# Binding a loop on a BsuPI domain

How do you grip a loop that offers both greasy side chains and polar backbone groups? Nonpolar surfaces gain from being buried, while backbone groups stripped of water generally need new hydrogen-bond partners. Our site poses this problem on an intracellular proteinase inhibitor BsuPI domain-containing protein from Bacillaceae.

Target sequence: MGLEAKLTYSESGPDSVMLHFVVENNSDASEMVTFRSGQRYDYILYRDGVRIEQFSEGKMFTMIYEEIMVEPGQELSFDIPLKDLQPGRHKVIVWLADSAWPGVRDRLEFDI

Starting minibinder, 77 residues: GKSLKDFFIAFVVNLFLYYAKKNPKKAGLFIDLIHEAKIKIFGDNEPSFTLKEMVEIMRKMSKEDFYSIYKKVFIEN

Three binder helices and a loop face the target, mostly along its Lys59 to Met63 stretch. Each mutant is compared with its parent, the best design so far. All structures and shifts in binding here come from computation, not experiment.

## P24K and S48Y

Problem: True or false: the P24K, S48Y mutant binds less tightly than its parent.

Solution: False; it is predicted to bind more tightly, and becomes the parent. In the binder's loop, Tyr48 keeps serine's contacts with target Lys59 and Phe61 and also reaches Phe55. Binder position 24 only grazes target Met63 either way. The added aromatic packing is a plausible cause, but neither substitution is tested alone.

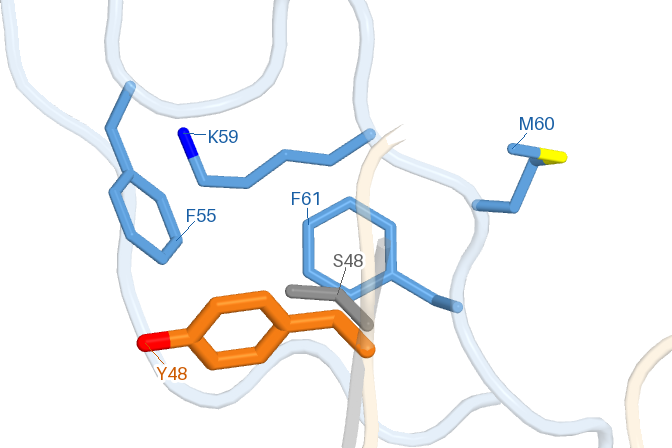
S48Y beside target Phe55, Lys59, Met60 and Phe61, with the old side chain gray, the new one orange and target residues blue. Dashes in these pictures mark polar contacts in a single prediction; the text follows the consensus of the predictions, so the two can differ.

## L29I

Problem: Does L29I do anything to binding at all?

Solution: Not really; the prediction is neutral, and the parent stays. Leu29, in the binder's second helix, has no stable target contact, and its isomer isoleucine merely brushes target Met63.

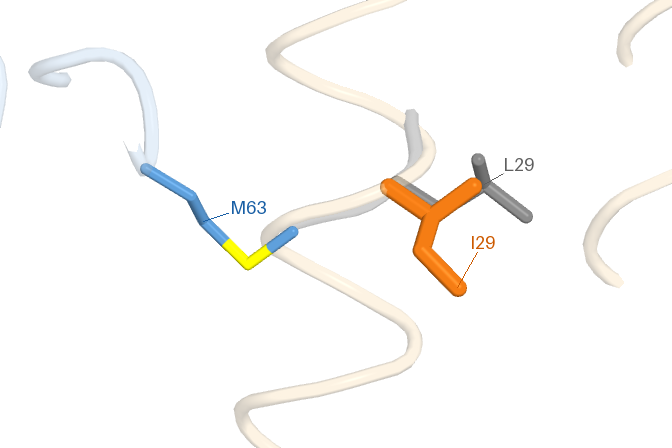
L29I beside target Met63.

## I31H

Problem: Judge the I31H mutant: does binding drop?

Solution: Yes, predicted binding drops sharply, so we keep isoleucine. From the second helix, binder Ile31 rests against target Met60. With histidine, no reliable bound arrangement emerges, so we can only infer that a polar ring suits this nonpolar neighbor poorly.

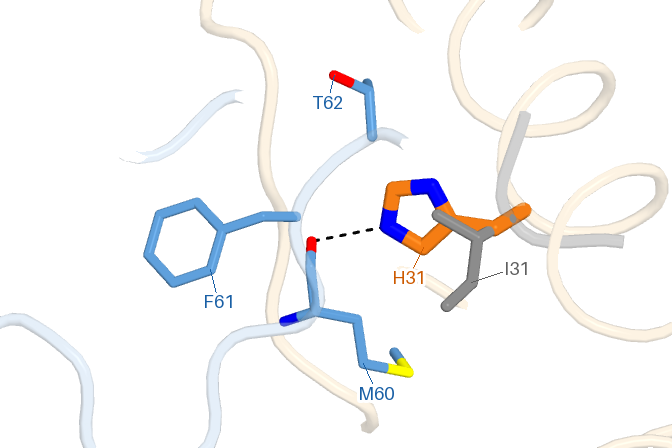
I31H beside target Met60, Phe61 and Thr62.

## Y48G

Problem: True or false: Y48G loosens the parent's grip.

Solution: True, modelled binding weakens, and tyrosine stays. Glycine loses target Phe55 and only skims Lys59, Met60 and Phe61. Next door, binder Pro47 gains target Phe61 but loses Gly38 and Thr62, including its backbone hydrogen bond. Removing the side chain seems to cost packing and unsettle the loop.

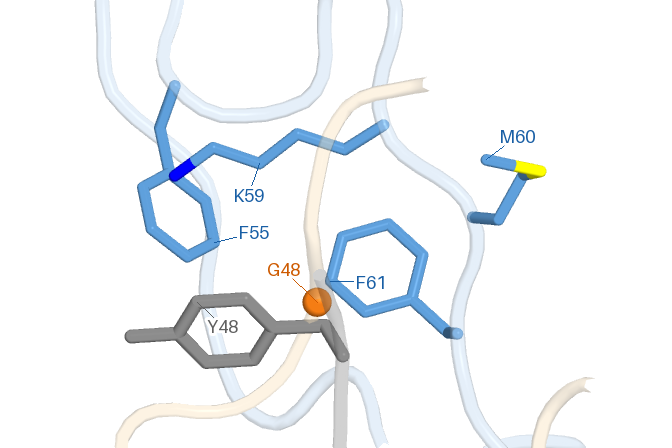
Y48G beside target Phe55, Lys59, Met60 and Phe61.

## I31V and F49Q

Problem: Do I31V and F49Q together do anything to binding?

Solution: Yes, they weaken predicted binding, and neither is kept. Binder Val31 still touches target Met60. In the binder's loop, Gln49 preserves the backbone hydrogen bond to that methionine but loses phenylalanine's packing against it. The lost ring, the shorter valine or both could be responsible.

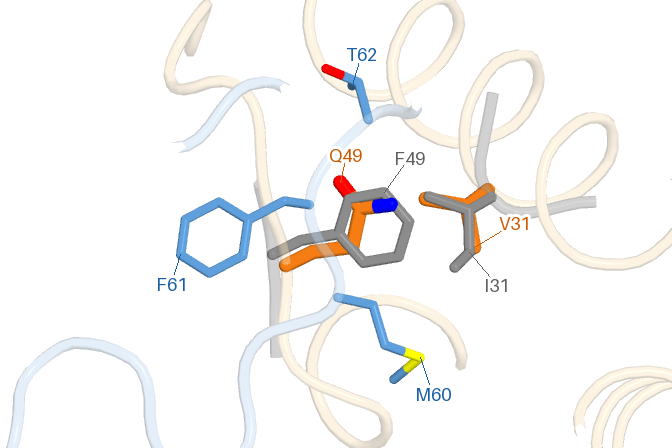
I31V and F49Q beside target Met60, Phe61 and Thr62.

## H35Y

Problem: Judge the H35Y mutant: does binding drop?

Solution: No, computed binding climbs, giving a new parent. His35, in the binder's second helix, lies against target Thr62. Tyrosine holds that contact and extends to target Ile64, so its larger ring may cover more nonpolar surface.

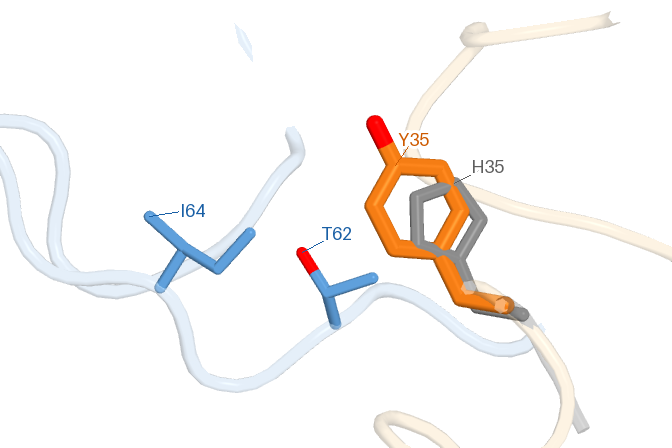
H35Y beside target Thr62 and Ile64.

## Y48V

Problem: True or false: the Y48V mutant binds less tightly than its parent.

Solution: True, predicted binding is far weaker, and we discard it. Valine still meets target Lys59 and Phe61 but misses Phe55. Greasiness alone appears insufficient without the ring's reach, and branching near the backbone may also strain the binder's loop.

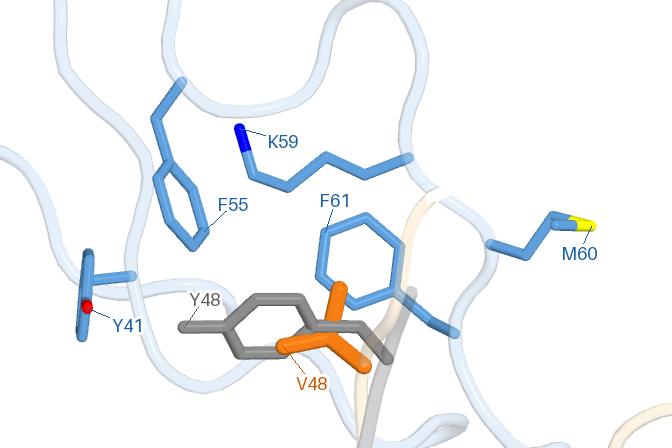
Y48V beside target Tyr41, Phe55, Lys59, Met60 and Phe61.

## G28M

Problem: Does G28M change binding at all?

Solution: Yes, it weakens modelled binding, so glycine remains. Binder Gly28, in the second helix, hardly meets target Met63, whereas methionine settles against it. That added contact does not explain the loss; perhaps accommodating a long, flexible chain costs more than it returns.

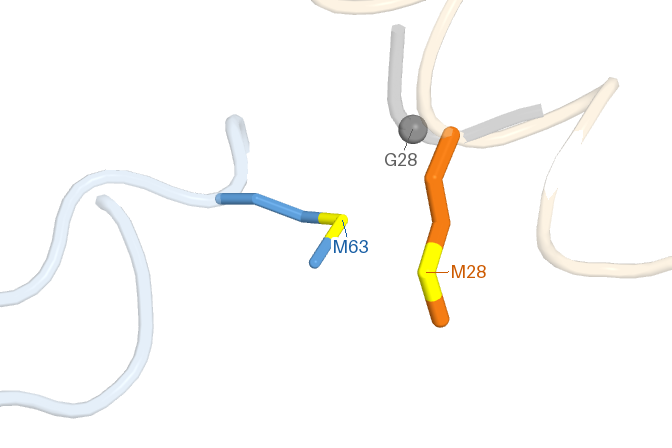
G28M beside target Met63.

## D32L

Problem: Judge the D32L mutant: does binding fall?

Solution: No, it is predicted to hold steady, and the parent stands. Binder Asp32, in the second helix, hydrogen-bonds to the backbone of target Met63. Leucine's side chain cannot, and only grazes target Ile64. Meanwhile binder Ile31 gains target Thr62, and binder Tyr35 loses Ile64. These changes may roughly cancel.

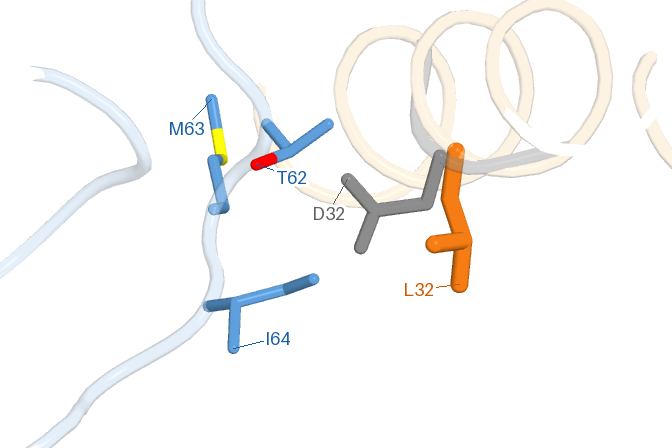
D32L beside target Thr62, Met63 and Ile64.

## Y35N

Problem: True or false: Y35N weakens binding.

Solution: False; computed binding is roughly equal, and tyrosine stays. Asparagine retains target Thr62 but loses Ile64. Thr62 also gains packing from binder Ile31 and a hydrogen bond from the backbone of binder Pro47, which may compensate. A ring seems optional here.

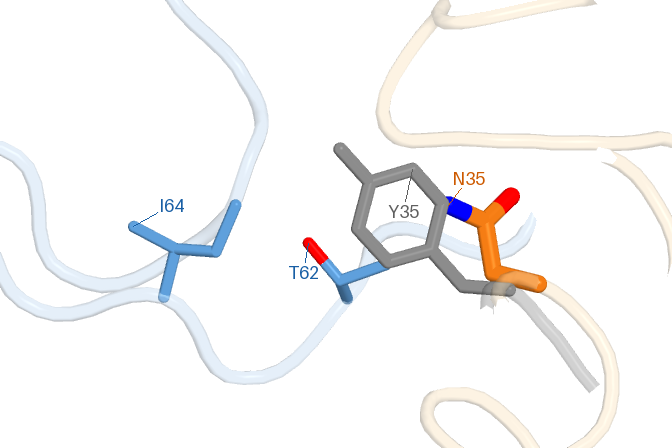
Y35N beside target Thr62 and Ile64.

## M54I

Problem: Does M54I do anything to binding?

Solution: Yes, it greatly weakens predicted binding and is dropped. Both residues reach target Met60 from the binder's third helix, so the contacts leave this unexplained. Flexible, unbranched methionine may fit where the stiffer isoleucine sits awkwardly.

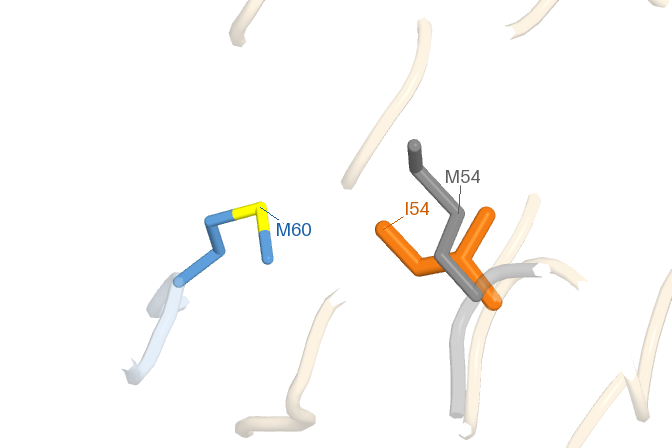
M54I beside target Met60.

## P47V

Problem: Judge the P47V mutant: does binding drop?

Solution: Yes, modelled binding drops, so proline remains. Valine keeps the contact with target Gly38 and the backbone hydrogen bond with Thr62, but no longer nestles against that threonine. Binder Tyr35 loses target Ile64, while binder Asp32 gains packing with Met63. Proline's rigid ring probably helps shape the binder's loop.

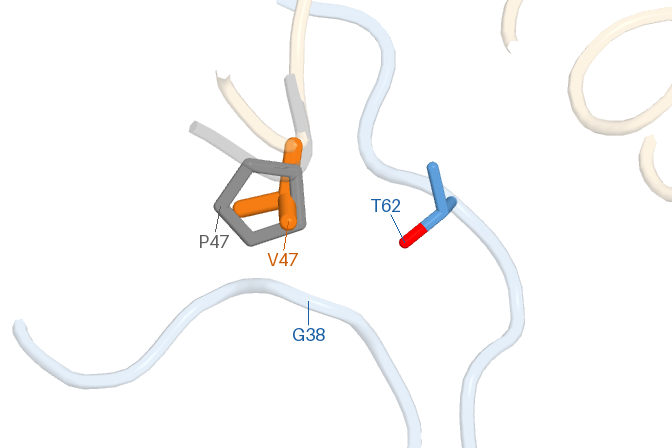
P47V beside target Gly38 and Thr62.

## D32N

Problem: True or false: the D32N mutant binds less tightly than its parent.

Solution: False; it is expected to bind more tightly, and becomes the parent. Asparagine keeps the hydrogen bond to the backbone of target Met63 and adds packing against that residue, although binder Tyr35 loses target Ile64. A neutral amide is plausibly easier to bury than a carboxylate, and can donate hydrogen bonds as well as accept them.

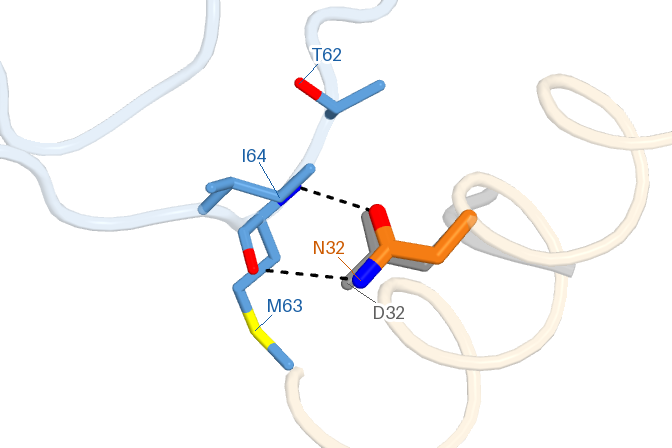
D32N beside target Thr62, Met63 and Ile64.

## I31E

Problem: Does I31E affect binding at all?

Solution: Yes, predicted binding weakens severely, and the parent stays. Isoleucine lies against target Met60, whereas the glutamate mutant yields no trustworthy placement. Burying a charge beside methionine is a likely penalty.

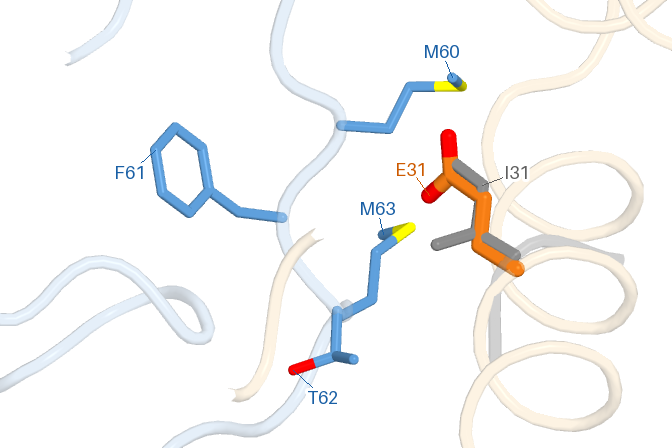
I31E beside target Met60, Phe61, Thr62 and Met63.

## N32W

Problem: Judge the N32W mutant: does binding drop?

Solution: Yes, computed binding falls steeply, so we keep asparagine. Tryptophan leans on target Thr62 and Ile64, giving up both the hydrogen bond and the packing with Met63. Binder Ile31 and Pro47 gain contacts with target Thr62, to little avail. Since leucine loses that bond without evident harm, bulk may be the greater trouble.

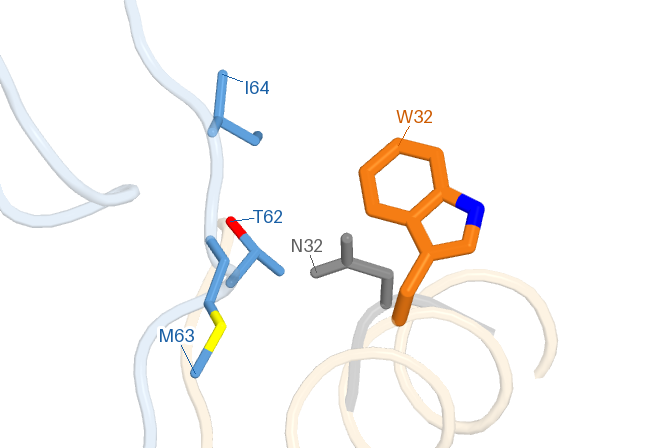
N32W beside target Thr62, Met63 and Ile64.

## I31M

Problem: True or false: I31M loosens binding.

Solution: True, predicted binding is much weaker, and isoleucine stays. Methionine keeps the contact with target Met60 and adds Phe61, so contacts alone cannot explain the result. Isoleucine's compact, branched shape may matter as well as its nonpolar character.

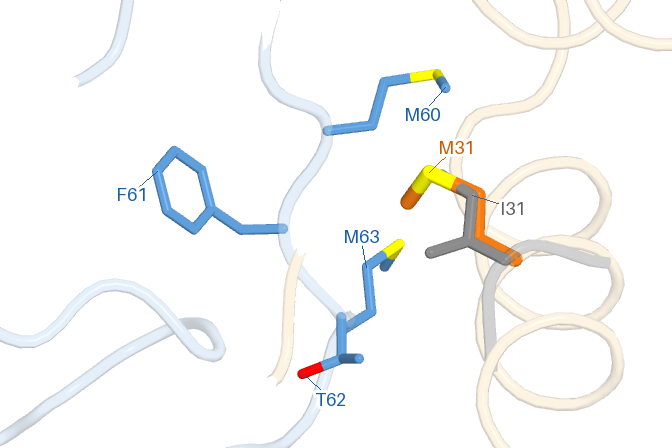
I31M beside target Met60, Phe61, Thr62 and Met63.

## P24K, D32N, H35Y and S48Y together

The best design carries these four substitutions. It is predicted to bind far better than the starting design, with a confidently modelled interface.

Final sequence: GKSLKDFFIAFVVNLFLYYAKKNKKKAGLFINLIYEAKIKIFGDNEPYFTLKEMVEIMRKMSKEDFYSIYKKVFIEN

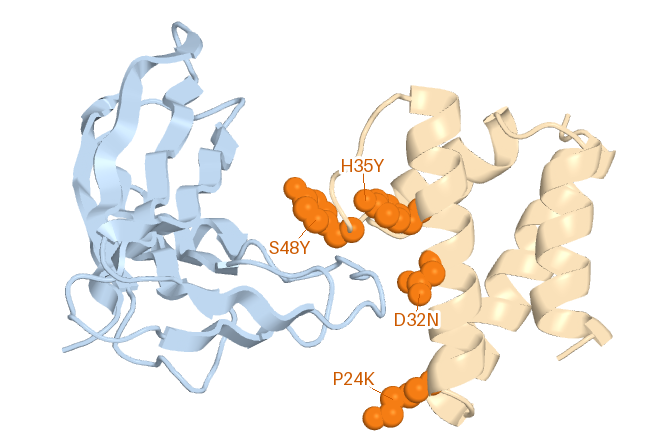
The final complex, with the target pale blue, the binder pale orange and side chains that differ from the start as orange spheres.

So what does this target want? The predictions favor a closely fitted nonpolar pocket around target Met60, built from binder Phe16, Ile31, Phe49, Leu51 and Met54, though Phe16 and Leu51 are never varied. Shape appears to count, since even the nonpolar swaps I31M and M54I fare badly.

In the binder's loop, they favor Pro47 and an aromatic Tyr48 that reaches target Phe55, with backbone hydrogen bonds joining binder Pro47 to target Thr62 and binder Phe49 to target Met60. On the second helix, they favor a small neutral amide at position 32, facing target Met63. Binder position 35 is more forgiving, accepting tyrosine or asparagine against target Thr62.

The predictions discourage polar or charged residues at binder position 31, great bulk at 32, methionine at 28 and small side chains at 48. An extra contact is not enough reason to keep a substitution, as G28M and I31M each add one while weakening predicted binding.